The target is MraZ, a bacterial transcriptional regulator. Its binding site combines a largely nonpolar helical surface with strands and loops that carry several acidic side chains. The binder is a 63-residue minibinder with two helices.

Target sequence: MFLGEYRHSIDAKGRLAIPARFRAELEGGLVITRGLDPCLHIYPKAQWEPLAEKLSNLPVSEPAVRALRRNFFTGAFACEMDKQGRVLIPPALRQYAGLDGDVVIAGLNTYIEVWSAVRWEQELPRFEAGASSLAEQLSNLGIVF

Starting binder: KKYTFEERMIIRKAMRWLMIMYIRLMRKVDESGEDTEENREFRREAERIKMRKYSKLERILNQ

In silico complex, binder last:
Amino acid sequence: MFLGEYRHSIDAKGRLAIPARFRAELEGGLVITRGLDPCLHIYPKAQWEPLAEKLSNLPVSEPAVRALRRNFFTGAFACEMDKQGRVLIPPALRQYAGLDGDVVIAGLNTYIEVWSAVRWEQELPRFEAGASSLAEQLSNLGIVF
Amino acid sequence: KKYTFEERMIIRKAMRWLMIMYIRLMRKVDESGEDTEENREFRREAERIKMRKYSKLERILNQ
Repeated sequence: MFLGEYRHSIDAKGRLAIPARFRAELEGGLVITRGLDPCLHIYPKAQWEPLAEKLSNLPVSEPAVRALRRNFFTGAFACEMDKQGRVLIPPALRQYAGLDGDVVIAGLNTYIEVWSAVRWEQELPRFEAGASSLAEQLSNLGIVF
Repeated sequence: KKYTFEERMIIRKAMRWLMIMYIRLMRKVDESGEDTEENREFRREAERIKMRKYSKLERILNQ
């Protein structure tokens, strides 16, 4: 279970320390991939494998499914933390998420999002502003929330 | 009940929104600067409520 936000920095080589509270669930390996927003996702290998299987079984005839599969698989980078609990983030992923210096590591329960600190602060008010629209969309699906 | 891909993405957005609102709420508590028993209990209760709603949506996705 990944909860909360943590502030760290990425070094010149692209190494980022994983918050100590998150390390136990990542000891079996992890996958870093592009997010749907301009951020990165980190999955424990145990969570990524079932998700990747489900995504591979979706009908590729749908353009949205093809786009999601490209985003999810083509940038995926499997790795392990080093002895200091750091991960090396490849240059292409750093460029995609704008990671240069200050980063925010946000726990989303089953996975982690890694954001440029600037982008994170810009996104938080937008997430709050979207609450009523999201509640309406859930109601249209018959989901009382 | 079976949801389409797009409908499942709406449910996933709601799950993500719950986690981000939890983060935002904890930031406001942390900005108070007080580590009191009342604030610790408030954090635990807020976490419990958010995770209950999250788990409900997760069960719906897994139907």

Binder helix 1 runs from the target's L58 and V65, past L138 and F127, to E5 and E121. Helix 2 lies against the target's termini and its loop around N109. All structures, and every verdict on whether binding improves, worsens or holds, come from computation rather than measurement.

Each mutant is built on and compared with the incumbent, the best design so far. Edited residues belong to the binder, and the partners they contact belong to the target.

## Mutant 1: W17N, R24L, E58Q

W17 rests on A131 and L134 and hydrogen-bonds to the F127 backbone. R24 forms a salt bridge with E128, and E58 grazes T110.

The mutant outperforms the start by a wide margin in silico and becomes the incumbent. N17 keeps the tryptophan's contacts with much less bulk, L24 trades the salt bridge for packing against L124 and E128, and Q58 stays peripheral. Binder Y54 gains a hydrogen bond to T110. A closer fit of both helices may be responsible, though no edit is isolated.

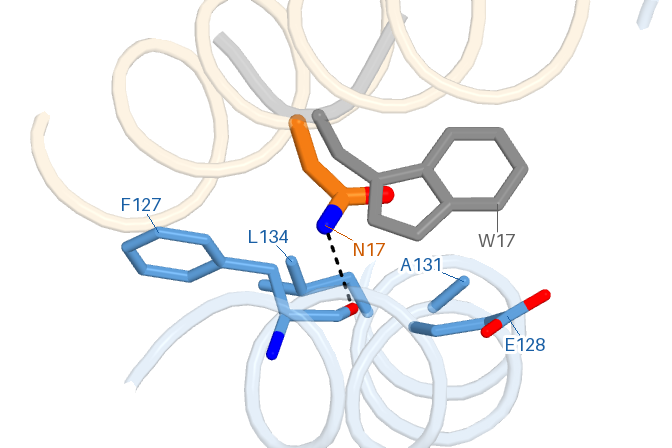
W17N beside target F127, E128, A131 and L134, with the old side chain gray, the new one orange and target residues blue. Each close-up shows one of several predicted models, with close polar atoms joined by dashes; the text counts only contacts that most of the models share.

## Mutant 2: I23S, K53R

I23 sits against G4, E5, A106 and W120, while K53 leans on F145.

The pair is predicted to be deleterious. R53 still reaches F145, but S23 keeps only G4. A small polar side chain probably leaves this largely nonpolar recess underfilled.

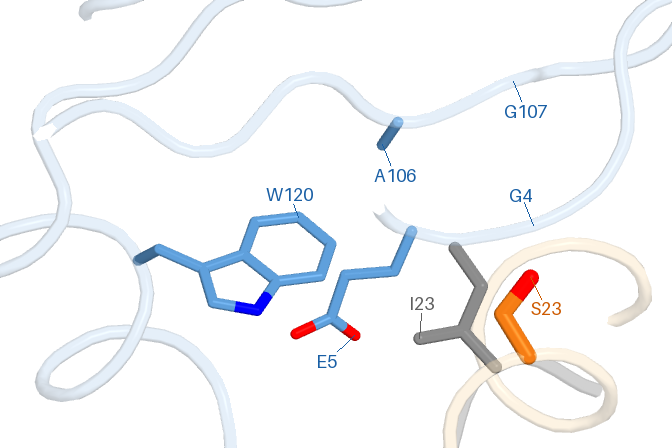
I23S with target G4, E5, A106, G107 and W120.

## Mutant 3: Y3Q, I23F, E47K

Y3 brushes L141 and I143, I23 occupies the recess by W120, and E47 lies against L3.

This mutant is expected to be a much weaker binder. Q3 makes no lasting contact and K47 only skims L3. F23 retains G4 and W120 but shifts from E5 and A106 toward G107 and L108. Together with I23S, this suggests that the recess suits isoleucine's size and shape, although the other edits may contribute.

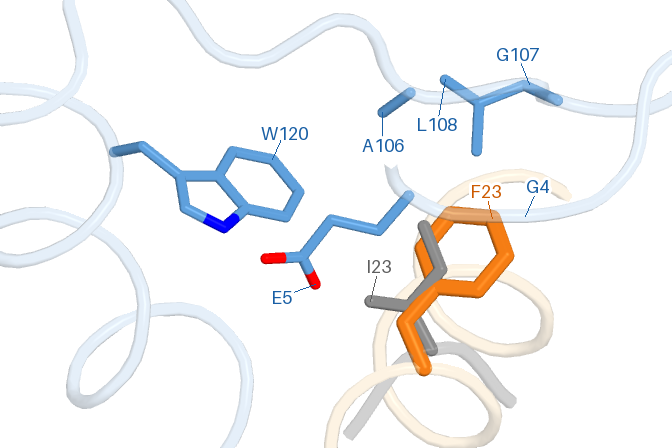
I23F with target G4, E5, A106, G107, L108 and W120.

## Mutant 4: A14G, L24A

A14 touches L138, and L24 spans L124 and E128.

Trimming both is predicted to be neutral, so the incumbent stays. G14 makes only faint contact with L134 and L138, and A24 keeps E128 alone. Binder K13 and R27 pick up L134 and L124 respectively, which may offset the losses.

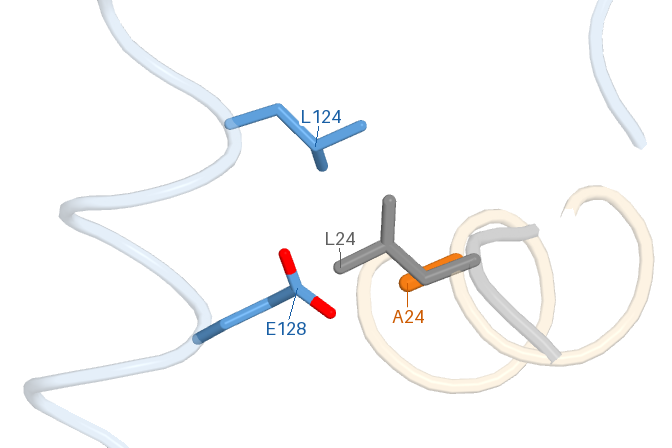
L24A with target L124 and E128.

## Mutant 5: K13E, K50S

K13 lightly touches L134, and K50 has no persistent partner on the target.

The mutant outperforms the incumbent in silico, and both edits carry forward. E13 settles against L134, while S50 remains out of contact. With no new salt bridge, the contacts explain little. Removing positive charge from a lysine- and arginine-rich binder might ease its internal repulsion.

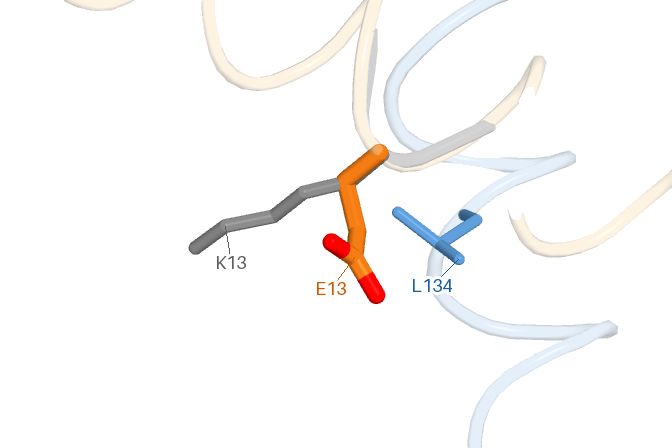
K13E next to target L134.

## Mutant 6: M51L, Y54V, K56H

M51 touches N109. Y54 lies along N109 and T110 and hydrogen-bonds to the latter. K56 rests on F145 and hydrogen-bonds to the V144 backbone.

A weaker binder is expected. L51 moves to M1 and L3, V54 keeps only N109, and H56 keeps only F145. The loss of hydrogen bonds from helix 2 is a plausible cause, since valine has no hydroxyl and histidine lacks lysine's reach.

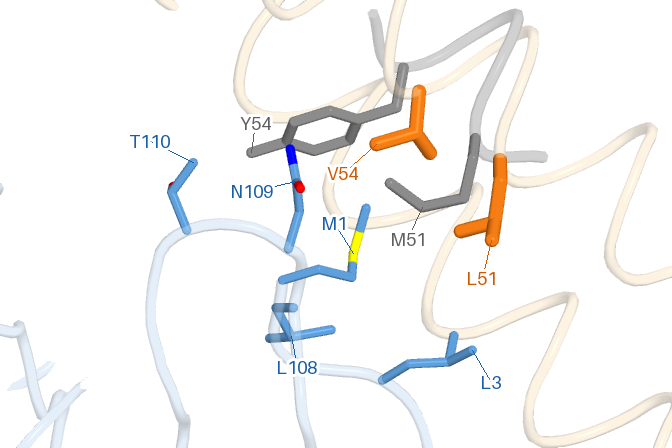
M51L and Y54V with target M1, L3, L108, N109 and T110.

## Mutant 7: F5L, I11T, R27L

F5 nestles among L58, A64, V65 and L68, and I11 covers L141 and I143. R27 forms salt bridges with E5 and E121, despite the like charge of target R7 nearby.

These edits are predicted to be strongly deleterious. The mutant cannot be placed reliably on the target, so its contacts are unknown. Reducing nonpolar bulk at one end of helix 1 while removing the charge at the other may loosen both ends at once.

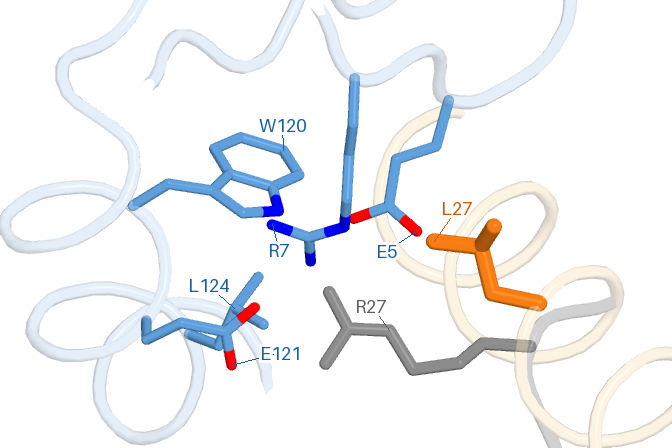
R27L, overlaid on the incumbent's pose, with target E5, R7, W120, E121 and L124.

## Mutant 8: K1R, L18I, M51L

Neither K1 nor L18 is in regular contact with the target, and M51 touches N109.

The combination is predicted to be beneficial and becomes the incumbent. R1 and I18 just reach L141 and F145, respectively. L51 keeps N109 and adds M1 and L3, while binder Y54 gains a hydrogen bond to the L108 backbone. Helix 2 probably sits more snugly. M51L also appears in mutant 6, which suggests that the loss there comes from Y54V or K56H.

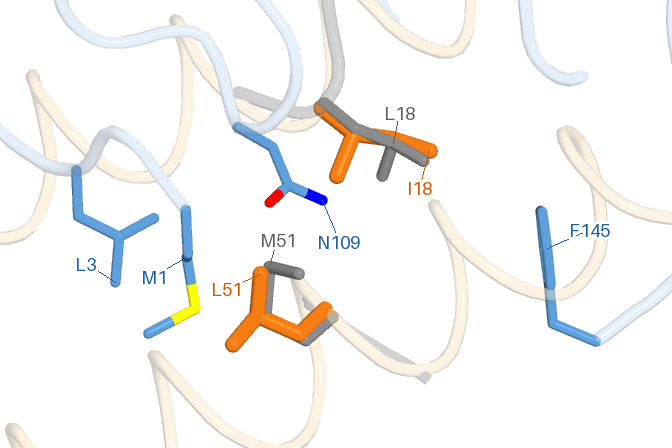
M51L and L18I with target M1, L3, N109 and F145.

## Mutant 9: F5I, I11K, R27Y

F5 fills the patch around V65, I11 covers L141 and I143, and R27 pairs with E5 and E121.

The mutant underperforms badly in silico, with no dependable binding mode. Lysine would bring a charge to a nonpolar surface, and tyrosine cannot form salt bridges. The same positions change as in mutant 7, so their individual roles remain entangled.

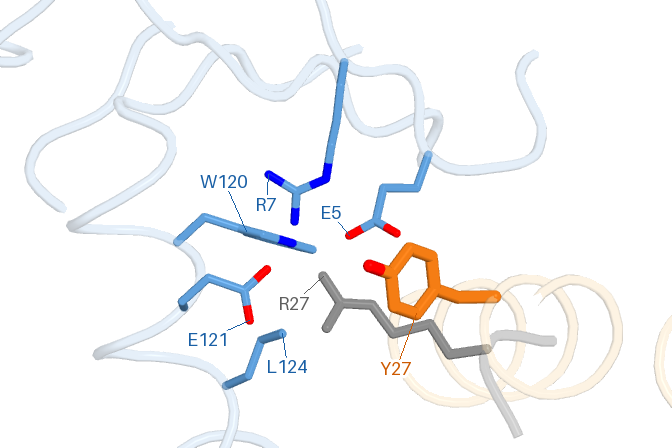
R27Y, overlaid on the incumbent's pose, with target E5, R7, W120, E121 and L124.

## Mutant 10: F5L, E7I, Y54L

F5 contacts L58, A64, V65 and L68, and E7 lies against L141. Y54 hydrogen-bonds to T110 and the L108 backbone.

Predicted binding is much weaker. I7 retains L141, but L5 holds only L58, and L54 touches N109 without either hydrogen bond. Leucine seems unable to replace the broad ring at position 5 or the ring and hydroxyl at 54, though their shares of the loss are unresolved.

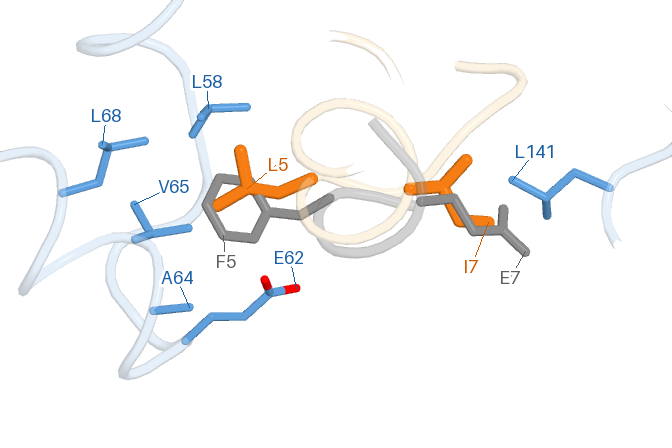
F5L and E7I with target L58, E62, A64, V65, L68 and L141.

## Mutant 11: M19Y, K56L

M19 lies against L108 and N109, while K56 engages F145 and the V144 backbone.

In silico, the mutant underperforms. Y19 adds L3 and a hydrogen bond to N109, but binder L51 loses M1 and L3, and binder I20 loses W120. L56 keeps F145 without the backbone hydrogen bond. The tyrosine may gain its contacts by crowding out its neighbors.

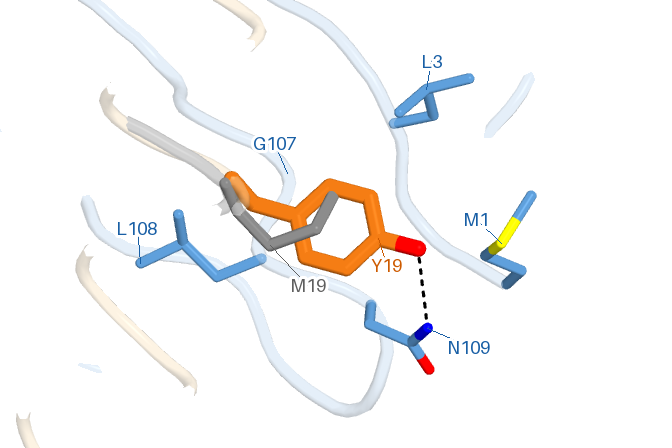
M19Y with target M1, L3, G107, L108 and N109.

## Mutant 12: R8M, R16F, K56F

R8 has no regular partner. R16 forms salt bridges with D37 and E113 and leans on F127, and K56 hydrogen-bonds to the V144 backbone.

The set is predicted to be severely deleterious, and the mutant's position on the target is uncertain. Phenylalanine at 16 would leave the acidic pair without a countercharge, a likely cost on top of losing the lysine's hydrogen bond.

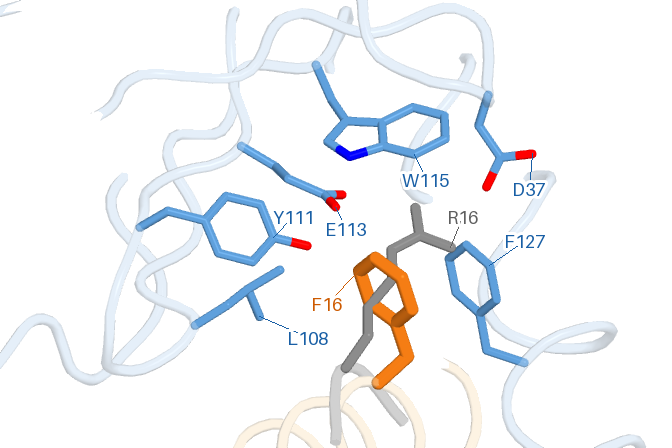
R16F, overlaid on the incumbent's pose, with target D37, L108, Y111, E113, W115 and F127.

## Mutant 13: R16K, L24A, L61Q

R16 pairs with D37 and E113, L24 touches L124 and E128, and L61 grazes target K54.

Predicted binding is essentially unchanged, and the incumbent stays. K16 preserves both salt bridges and the F127 contact, and adds L108. A24 again keeps only E128, and Q61 stays marginal. Positive charge appears to matter more at 16 than the particular side chain carrying it.

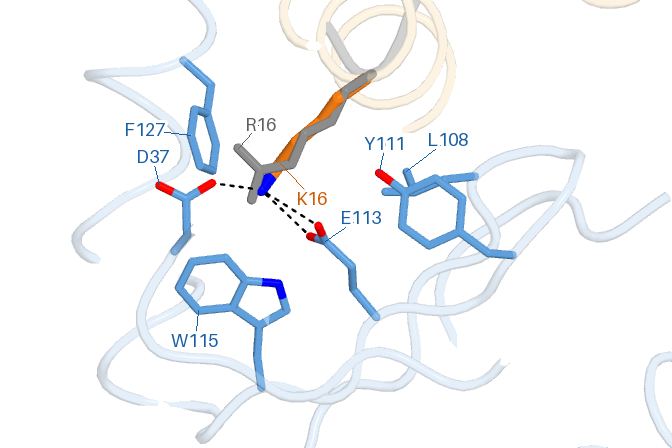
R16K with target D37, L108, Y111, E113, W115 and F127.

## Mutant 14: M19S, I20F, M21V

M19 touches L108 and N109, I20 sits against W120 and F127, and M21 stretches over F127, E128 and A131.

This mutant is expected to bind more weakly. F20 adds L108, but S19 gives up N109 and V21 falls out of contact. The larger ring apparently does not compensate for shortening the methionines on either side.

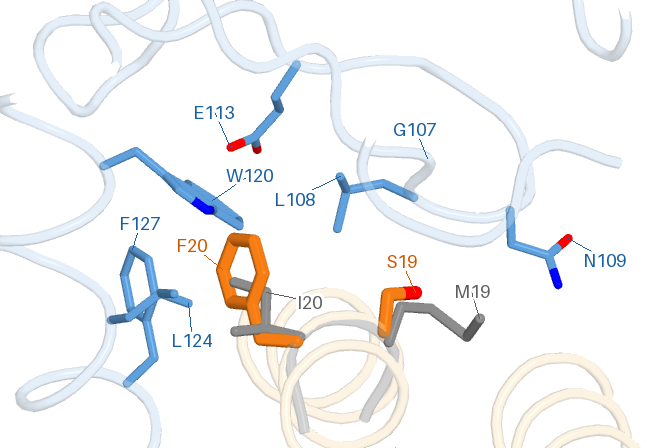
I20F and M19S with target G107, L108, N109, E113, W120, L124 and F127.

## Mutant 15: R1Y, R27Q, E47K

R1 skims L141, R27 bridges E5 and E121, and E47 rests on L3.

The mutant falls far behind the incumbent in silico and yields no trustworthy pose. Glutamine is polar but uncharged, so losing the salt bridges is a plausible cause, as with R27L and R27Y. However, E47K also accompanies the large drop in mutant 3 and may share responsibility.

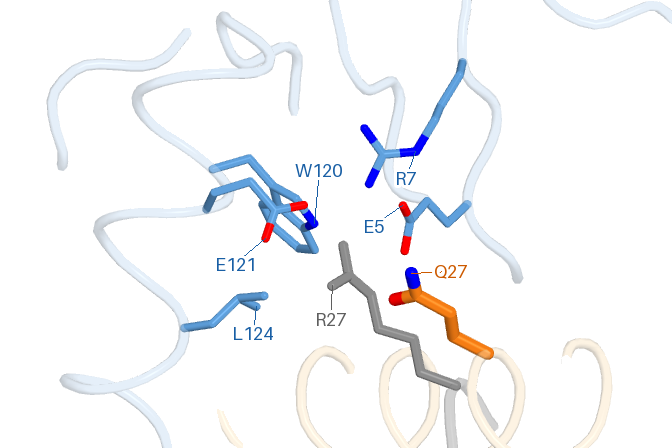
R27Q with target E5, R7, W120, E121 and L124.

## Mutant 16: R1H, N17F

R1 brushes L141. N17 touches A131 and L134 and hydrogen-bonds to the F127 backbone.

The edits are predicted to be deleterious. H1 loses touch with the target, and F17 keeps A131 and L134 but not the hydrogen bond. Binder I20 also loses W120, and binder M21 loses F127. Tryptophan and asparagine both have a side-chain donor that phenylalanine lacks, which may help seat this stretch of helix.

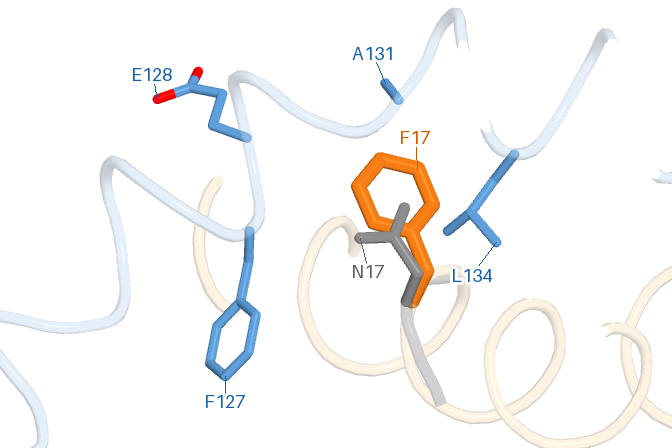
N17F with target F127, E128, A131 and L134.

## Mutant 17: I10L, R16W, L51D

I10 touches Q137, R16 pairs with D37 and E113, and L51 lies against M1, L3 and N109.

A far weaker binder is expected, and no reliable arrangement of the complex emerges. Tryptophan would remove the countercharge at 16, while aspartate would put a charge against nonpolar M1 and L3. Either could account for the drop.

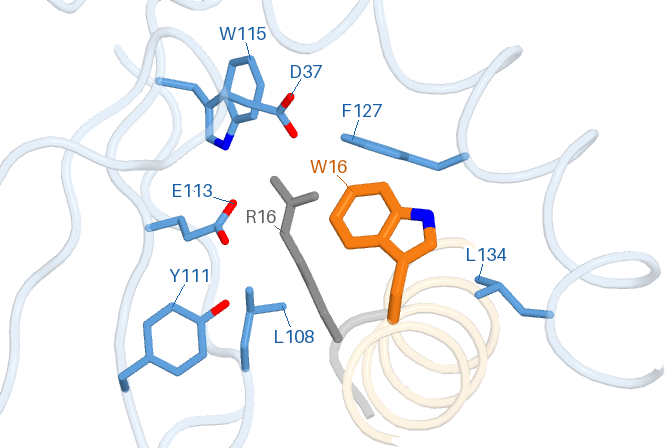
R16W, overlaid on the incumbent's pose, with target D37, L108, Y111, E113, W115, F127 and L134.

## What the target wants

The best design overall is mutant 8, which carries K1R, K13E, W17N, L18I, R24L, K50S, M51L and E58Q. It far outperforms the start in silico, and its interface is predicted with confidence.

Final binder: RKYTFEERMIIREAMRNIMIMYILLMRKVDESGEDTEENREFRREAERISLRKYSKLQRILNQ

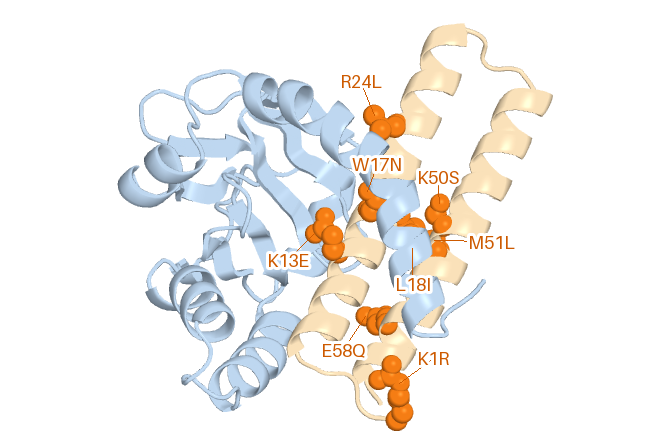
The final complex, with the target pale blue, the binder pale orange and side chains that differ from the start as orange spheres.

Because every mutant combines edits, the preferences at single positions are inferences. On binder helix 1, the predictions favor a positive charge at each acidic pair: arginine or lysine at 16 for target D37 and E113, and arginine at 27 for target E5 and E121. They also favor fitted nonpolar side chains, with phenylalanine at 5 for the patch around V65, isoleucine at 11 for L141 and I143, isoleucine at 23 for the recess by W120, and flexible methionines at 19 and 21. Position 17 appears to suit a compact hydrogen-bond donor facing the F127 backbone.

On helix 2, the predictions favor leucine at 51 against target M1 and L3, tyrosine at 54 for hydrogen bonds to the L108–T110 loop, and lysine at 56 to reach the V144 backbone. Binder positions 14, 24 and 61 look more tolerant.

The changes to avoid, by these predictions, are removing the charge at binder 16 or 27, shrinking F5, resizing I23, giving up the hydrogen bonds at 17, 54 or 56, and placing new charges against the target's nonpolar patches.